The target is dihydroneopterin aldolase from Pseudomonadota.

Target sequence: MYLHPKLADCRRIFIKNFRLDMEIGAYTHEKNKFQHVLVNIEFWVPLALNTPKNDELEEIVNHDFVRPGIQAIVARGHINLQETLCDAIVDLILQHPLVVATRVSTEKREVYPDCESAGVEVFRFKPE

Starting binder sequence: SPLSPEDQRLAQGFADLFFEAAARGKPEVAFFFLAAFMKAIGGGEAADDFRIPGLSREELRRRIEEYFRENPEARRRYEELRRRQ

A model of the two together, with the target as the first chain:
């Protein structure tokens, strides 16, 4: 499998298929109602900073901040664009000082009757 | 399960503090506010779940104190939210 050279000595941490009920969408018929959004998150932390020696939780970057952080994003009110949501989640994850990169996708599963979903995805390295 | 209007206001308040601390480049303080947000939405005791490896509780408290000293409006908002919780 192909791996970006900057990620070679990193641990990949992920949350798969996080189901989120939220207000999202730019059209009038989407206001004041909840839609089902599916979120997928990956992030990378250098192994040198995330390799436990005593099998203790405080030795690692755990993923427990991610779901509450996304809920905090949603708590601020209606979001028009999946790009806005996706970028906000990226910014949340890159706030962790030990994270060096993240991939985030969002998808709305109720947009078109003949599609499973429509979504956006972004990958970003933390600026040096 | 929808939050009550009061719990929704508390959650929004802590979320605002979280984003402000993050925008000011204080991620440790931002995560402190995220723990308070989690409690407001019924997420249980989460204060230590967001620890940054290598940052002691003592050092975190010092950074939170410094943040409030530098941002007294944030302190006032935080204390009001905690009082209502």
């Amino acid at each position: 499998m192909y791996l970006h050279p900057k990620l070679a000595d990193c641990r990949r941490i992920f949350i798969k298929n996080f189901r989120l009920d939220m207000e999202i969408g730019a059209y009038t018929h989407e206001k004041n109602k909840f839609q089902h959004v599916l979120v997928n998150i990956e992030f990378w932390v250098p192994l040198a900073l995330n390799t436990p020696k005593n099998d203790e939780l405080e030795e690692i970057v755990n993923h427990d901040f991610v779901r509450p952080g996304i809920q905090a994003i949603v708590a601020r009110g209606h979001i028009n664009l999946q790009e806005t949501l996706c970028d906000a989640i990226v910014d949340l994850i890159l706030q962790h000082p030990l994270v060096v990169a993240t991939r985030v996708s969002t998808e709305k599963r109720e947009v078109y009757p003949d599609c499973e979903s429509a979504g956006v995805e972004v990958f970003r390295f933390k600026p040096e | 399960s929808p939050l009550s209007p009061e719990d929704q206001r508390l959650a929004q308040g802590f979320a605002d503090l979280f984003f402000e601390a993050a925008a000011r480049g204080k991620p440790e303080v931002a995560f402190f506010f995220l723990a308070a947000f989690m409690k407001a939405i019924g997420g249980g005791e989460a204060a230590d779940d967001f620890r940054i490896p290598g940052l002691s509780r003592e050092e975190l408290r010092r950074r939170i104190e410094e943040y409030f000293r530098e941002n007294p409006e944030a302190r006032r908002r935080y204390e009001e939210l905690r009082r209502r919780q």

All structures and effects described here are predictions from a structural model, and none has been verified by experiment.

In the starting binder, A36 and G43 make no steady contact, while D49 forms a backbone hydrogen bond with target N62 and lies near the like charge of target D64. Is A36L/G43M/D49Y predicted to enhance affinity, reduce it or leave it alone?

It is predicted to enhance affinity, and this variant becomes the parent for further changes. In the binder's loop, M43 now rests on target P68 and Y49 on target L57, while L36 finds no partner. Added nonpolar contact and relief of charge repulsion could both help, but their effects cannot be separated.

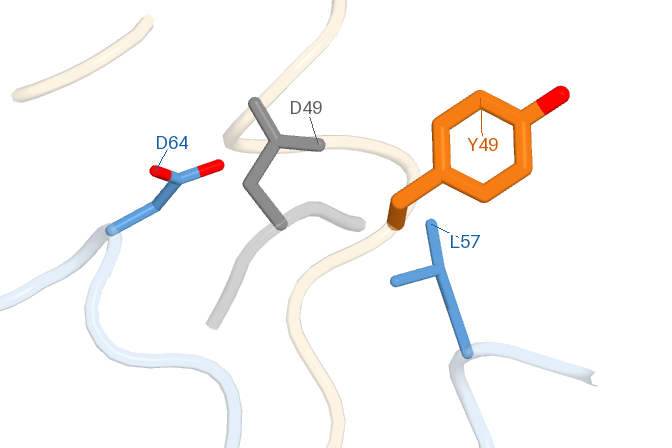
D49Y near target L57 and D64, with the old side chain gray, the new one orange and target residues blue. In every panel, a dashed line is a polar contact in that particular model; the discussion ignores those that don't recur across predictions.

Binder F18, in helix 1, touches target L92; E28, in helix 2, touches target P97; and F50, in the loop, touches target F65. For F18K/E28P/F50Y, in which direction, if any, does predicted binding move?

Sharply downward, and the binder can no longer be placed with confidence. A charge against leucine, a proline in a helix and a hydroxyl in a nonpolar contact are all possible causes.

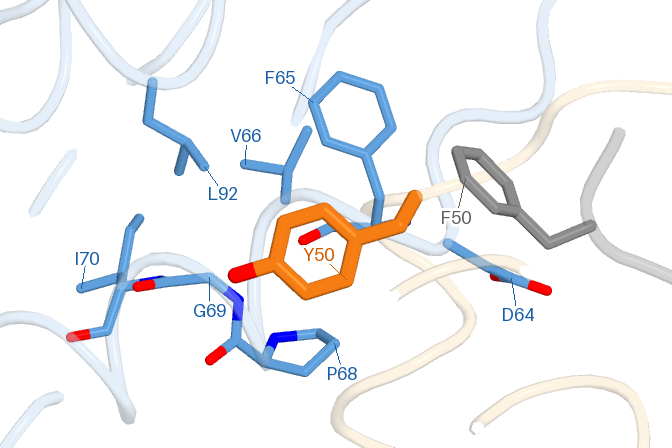
F50Y, laid onto the parent's pose, among target residues including D64, F65 and P68.

Binder A22 meets target Q95, F31 lies against target F65, Q95 and H96, and F37 covers target P68 and A72. Is A22L/F31N/F37M predicted to bind more strongly?

No, it is predicted to bind more weakly, in a shifted pose. L22 still meets target Q95 and M37 reaches target Q71 and A72, but N31 holds on to nothing. Losing the ring at 31 is a plausible cause, though the other changes may contribute.

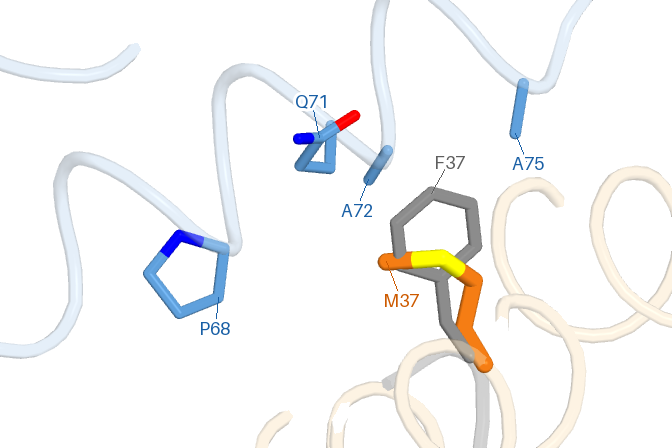
F37M near target P68, Q71, A72 and A75, with the parent laid onto the new pose.

Binder A22, in helix 1, sets its methyl group against target Q95. Is modelled binding better after A22S alone, or not?

Better, yes, and this variant is the new parent. S22 forms a hydrogen bond to target Q95. Serine probably suits the spot because it offers the glutamine amide a polar partner while adding little bulk.

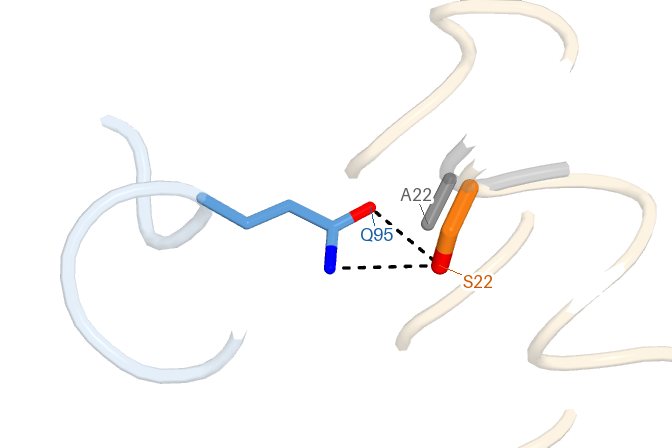
A22S beside target Q95.

Binder R51, in the loop, only grazes target E58, while R61 and R82, in helices 3 and 4, have no lasting contact. How should R51H/R61E/R82L be categorised: as enhancing, reducing or neutral for predicted affinity?

As reducing. H51 nevertheless settles against target E58 and hydrogen-bonds to its backbone, so the contacts do not explain the result. The cost may lie with the changes away from the interface, which alter the binder's own charge and surface.

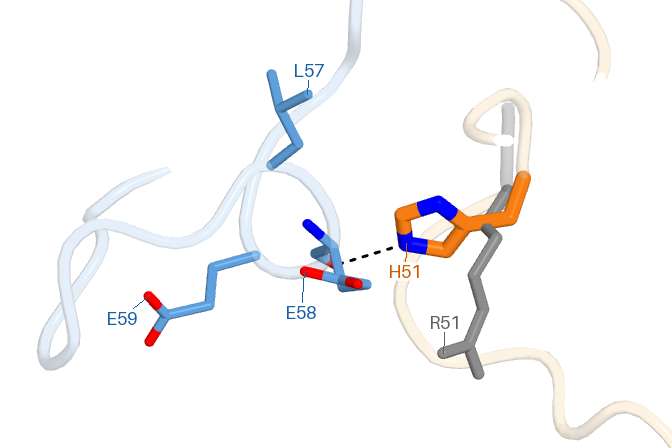
R51H beside target L57, E58 and E59.

Binder F14, in helix 1, has no steady partner, S22 hydrogen-bonds to target Q95, and M43 rests on target P68. Which way, if at all, does F14Y/S22A/M43E move computed binding?

Downward, by a large margin. Y14 stays unengaged, A22 touches target Q95 without the hydrogen bond, and E43 leaves target P68 and merely brushes Q71. Undoing the serine gain probably explains part of the loss, and a charged glutamate is likely a poor substitute for methionine against a proline ring.

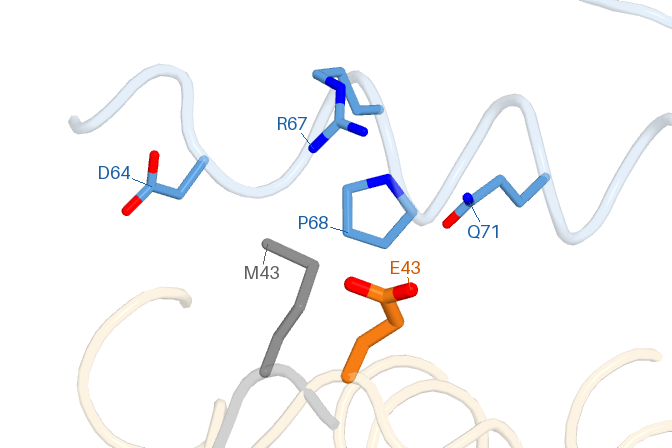
M43E near target D64, R67, P68 and Q71.

Binder F19, in helix 1, spans target A72, I73 and R76; P27, in helix 2, touches target Q95; and R51 skims target E58. Is F19S/P27I/R51A expected to bind more strongly?

No, it is expected to bind far more weakly, and no reliable pose emerges. Serine is too small and polar to cover the stretch of target helix that F19 does, which makes it a likely culprit, although it is not tested alone.

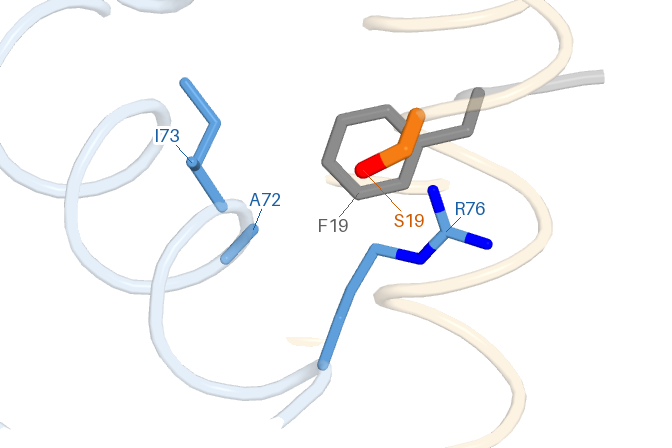
F19S with target A72, I73 and R76.

The ring of binder F50 reaches from the loop to target F65. Is predicted binding better after F50D, or not?

It is much worse. D50 makes no steady contact, and binder F37 and I41 shift from target P68 to Q71. This single change shows that position 50 matters. Aspartate probably fails by removing an aromatic contact, and perhaps also by bringing a negative charge toward target D64.

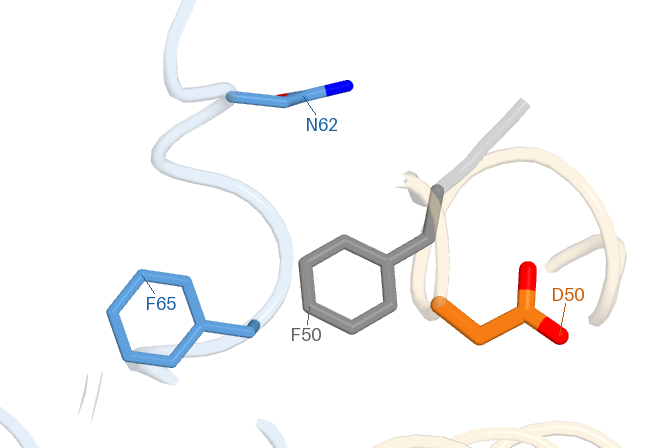
F50D near target N62 and F65.

Along binder helix 2, P27 touches target Q95, E28 touches target P97, and L34 sits on target F65 and G69. Is P27K/E28I/L34A computed to be affinity-enhancing, affinity-reducing or affinity-neutral?

Strongly affinity-reducing in the model, with no trustworthy pose from which to read contacts. Target G69 has no side chain, so leucine may fill a space there that alanine cannot reach. The changes at 27 and 28 could also disturb the helix.

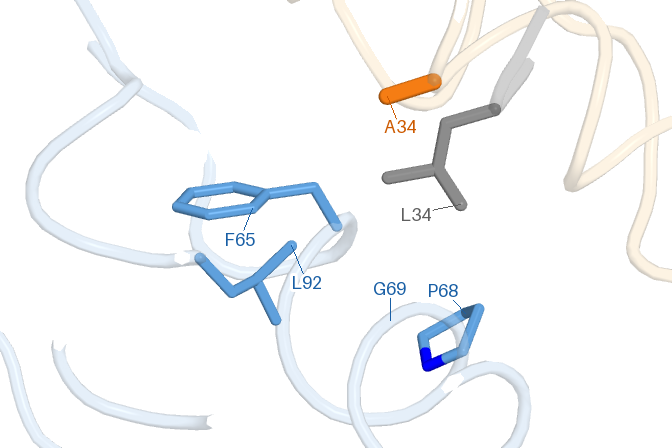
L34A with target F65, P68, G69 and L92.

Binder S22 holds target Q95 through a hydrogen bond. For S22F, what is the direction of any change in predicted binding?

Steeply downward. F22 touches target D91, L92 and Q95, but the hydrogen bond is gone and binder I41 loses target P68. Wider contact need not mean a better fit: the ring probably crowds a site better suited to a small polar group.

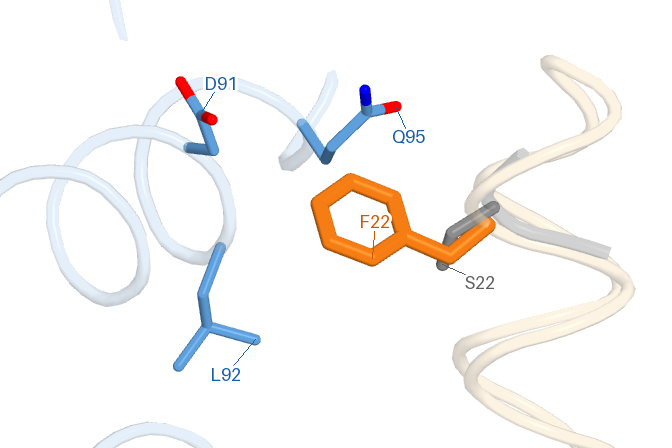
S22F with target D91, L92 and Q95.

Binder F18 leans on target L92, F31 on target F65, Q95 and H96, and L34 on target F65 and G69. Is F18Y/F31I/L34V predicted to bind more tightly?

No, predicted binding is far weaker, and the binder's placement becomes uncertain. Each change looks conservative, but isoleucine and valine branch close to the backbone and have less reach than the residues they replace, while tyrosine adds a hydroxyl. Together they may spoil the fit to this largely nonpolar patch.

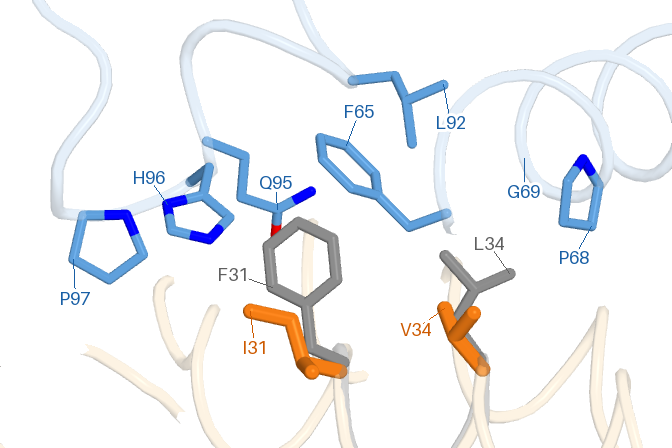
L34V and F31I, laid onto the parent's pose, near target residues including F65, G69, Q95 and H96.

Binder Q8, in helix 1, has no steady contact; M38, in helix 2, touches target D64 and P68; and R51 grazes target E58. Is computed binding better after Q8R/M38A/R51H, or not?

Better, yes, and this variant takes over as parent. R8 stays unengaged, A38 retains target P68, and H51 lies against target E58 with a hydrogen bond to its backbone. Among other adjustments, binder F18 gains target A72 and L34 gains target P68. The hydrogen bond may help, and alanine may let helix 2 seat better. Neither earns the credit alone, and R51H also appears in an earlier variant that fares worse.

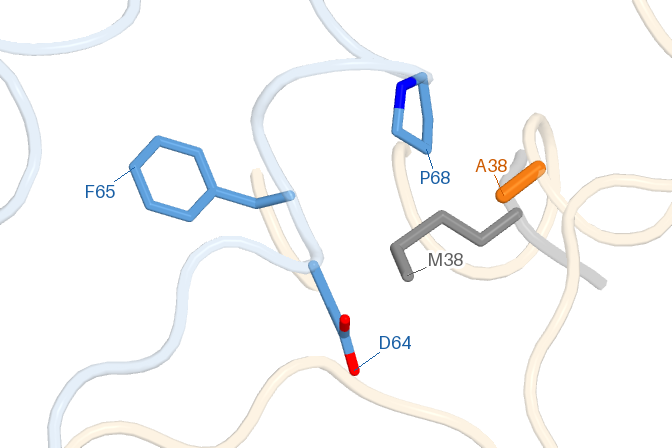
M38A near target D64, F65 and P68.

Binder F31 contacts target F65, Q95 and H96, H51 bonds to the backbone of target E58, and P53, in the loop, nestles among target E59, I60, V61 and L98. Does F31L/H51R/P53L enhance, reduce or preserve predicted affinity?

It reduces it. L31 keeps only target F65, R51 loses the hydrogen bond, and L53 moves to target H96 and P97. Each change gives up contacts that the parent makes, so the cost may well be shared.

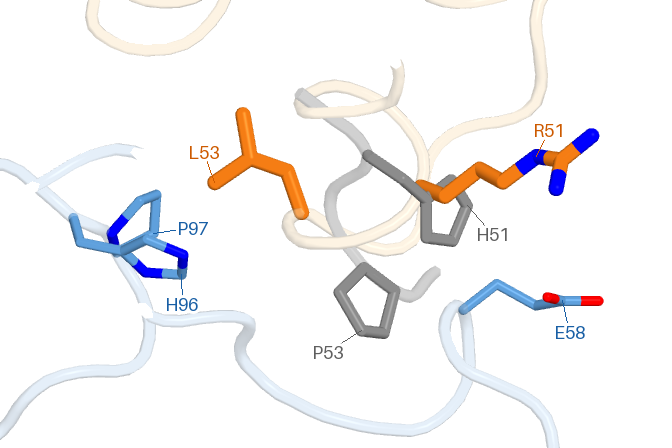
P53L and H51R near target E58, H96 and P97, with the parent laid onto the new pose.

Binder F19 covers target A72, I73 and R76, F31 covers target F65, Q95 and H96, and M43 now lies along target R67, P68 and Q71. In which direction, if any, does F19L/F31A/M43D shift modelled binding?

Far downward. L19 keeps target I73 and R76 but loses A72, A31 has no steady contact, and D43 scarcely reaches target R67. A salt bridge appears between binder D16 and target R76, but it seems unable to make up for so much lost nonpolar packing.

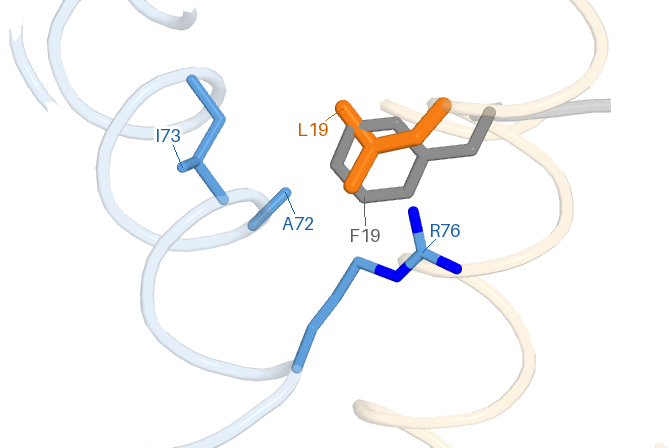
F19L with target A72, I73 and R76.

Binder L34 sits against target F65, P68 and G69. Is the variant with L34V alone predicted to bind more strongly?

No, it is predicted to bind more weakly. V34 keeps target P68 but loses F65 and G69. Both side chains are hydrophobic, so the difference probably lies in leucine's greater reach, perhaps helped by its better fit to a helix.

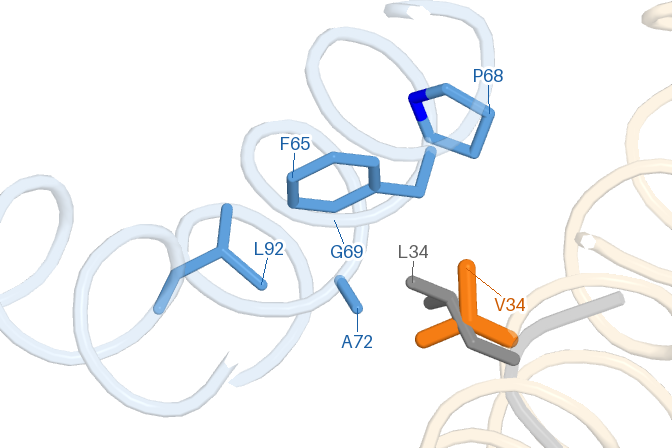
L34V among target F65, P68, G69, A72 and L92.

Binder E28 makes only glancing contact with target P97. Is predicted binding better after E28D, or not?

Not better, but about the same, and the parent is kept. The shorter D28 has no steady contact. The charge is preserved, and so marginal a contact apparently contributes little.

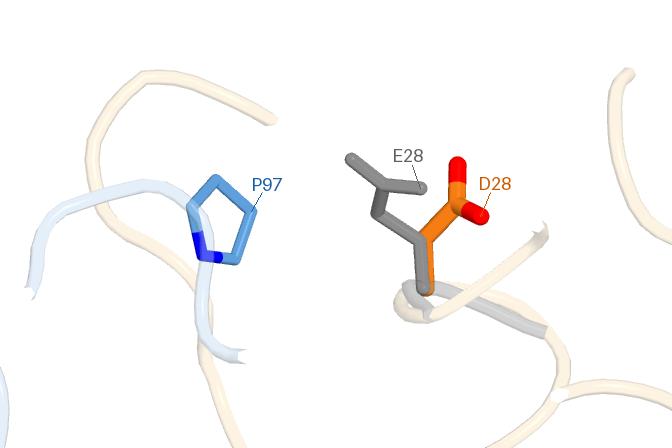
E28D beside target P97.

Binder P27 meets target Q95, F31 meets target F65, Q95 and H96, and F50 meets target D64, F65 and P68. Is P27L/F31L/F50L expected to raise affinity, lower it or leave it unchanged?

It is expected to lower it. L27 still touches target Q95, but L31 hardly reaches target F65, L50 has no steady partner, and binder S22 loses its hydrogen bond. Leucine seems to lack the length and flat face that phenylalanine supplies at 31 and 50.

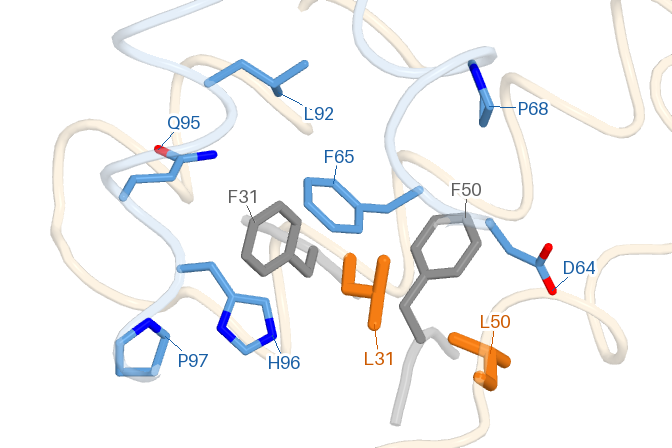
F31L and F50L near target residues including D64, F65, P68, Q95 and H96.

Binder F19 rests on target A72, I73 and R76, F31 on target F65, Q95 and H96, and L34 on target F65, P68 and G69. Is F19M/F31W/L34D modelled to bind more strongly?

No, modelled binding is much weaker, and no dependable pose is found. Burying an aspartate against a nonpolar patch is a likely penalty, though the bulkier tryptophan and the loss of the ring at 19 may add to it.

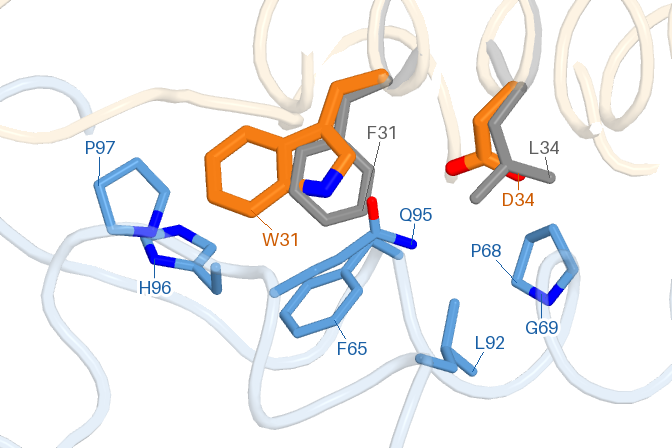
F31W and L34D, laid onto the parent's pose, near target residues including F65, P68, G69 and H96.

The best design overall carries Q8R/A22S/A36L/M38A/G43M/D49Y/R51H. It is predicted to bind far better than the starting binder, and its interface is modelled with confidence.

Final binder sequence: SPLSPEDRRLAQGFADLFFEASARGKPEVAFFFLALFAKAIGMGEAADYFHIPGLSREELRRRIEEYFRENPEARRRYEELRRRQ

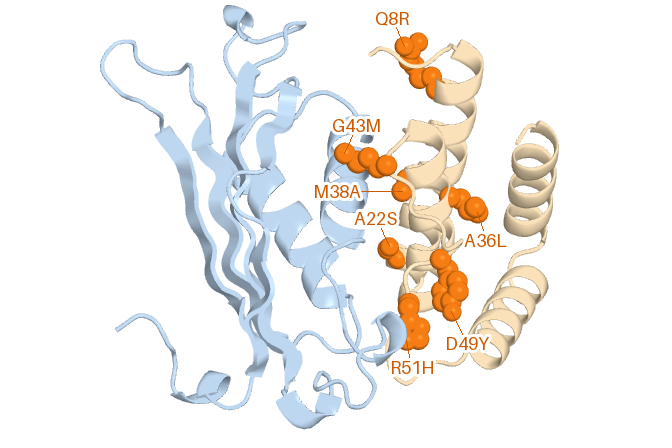
The final complex, with the target pale blue, the binder pale orange and side chains that differ from the start shown as orange spheres.

The predictions favor a binder that covers the target's helical surface around F65, P68, G69 and A72 with well-fitted nonpolar side chains. The clearest evidence is for binder F50, with its aromatic ring, and L34, with its reach, since replacing either alone lowers predicted binding. Phenylalanine also appears preferred at binder positions 18, 19 and 31, extending coverage to target I73, R76, L92 and H96, although these positions change only in combination with others.

Around that core, the predictions favor a small hydrogen-bonding serine at binder position 22, facing target Q95. With less certainty, they support binder A38 and M43 against target P68, H51 at the backbone of target E58, and P53 against target I60, V61 and L98. They disfavor a bulky ring at 22 and shorter or charged side chains in the binder's nonpolar core, where even a swap as mild as leucine to valine carries a cost.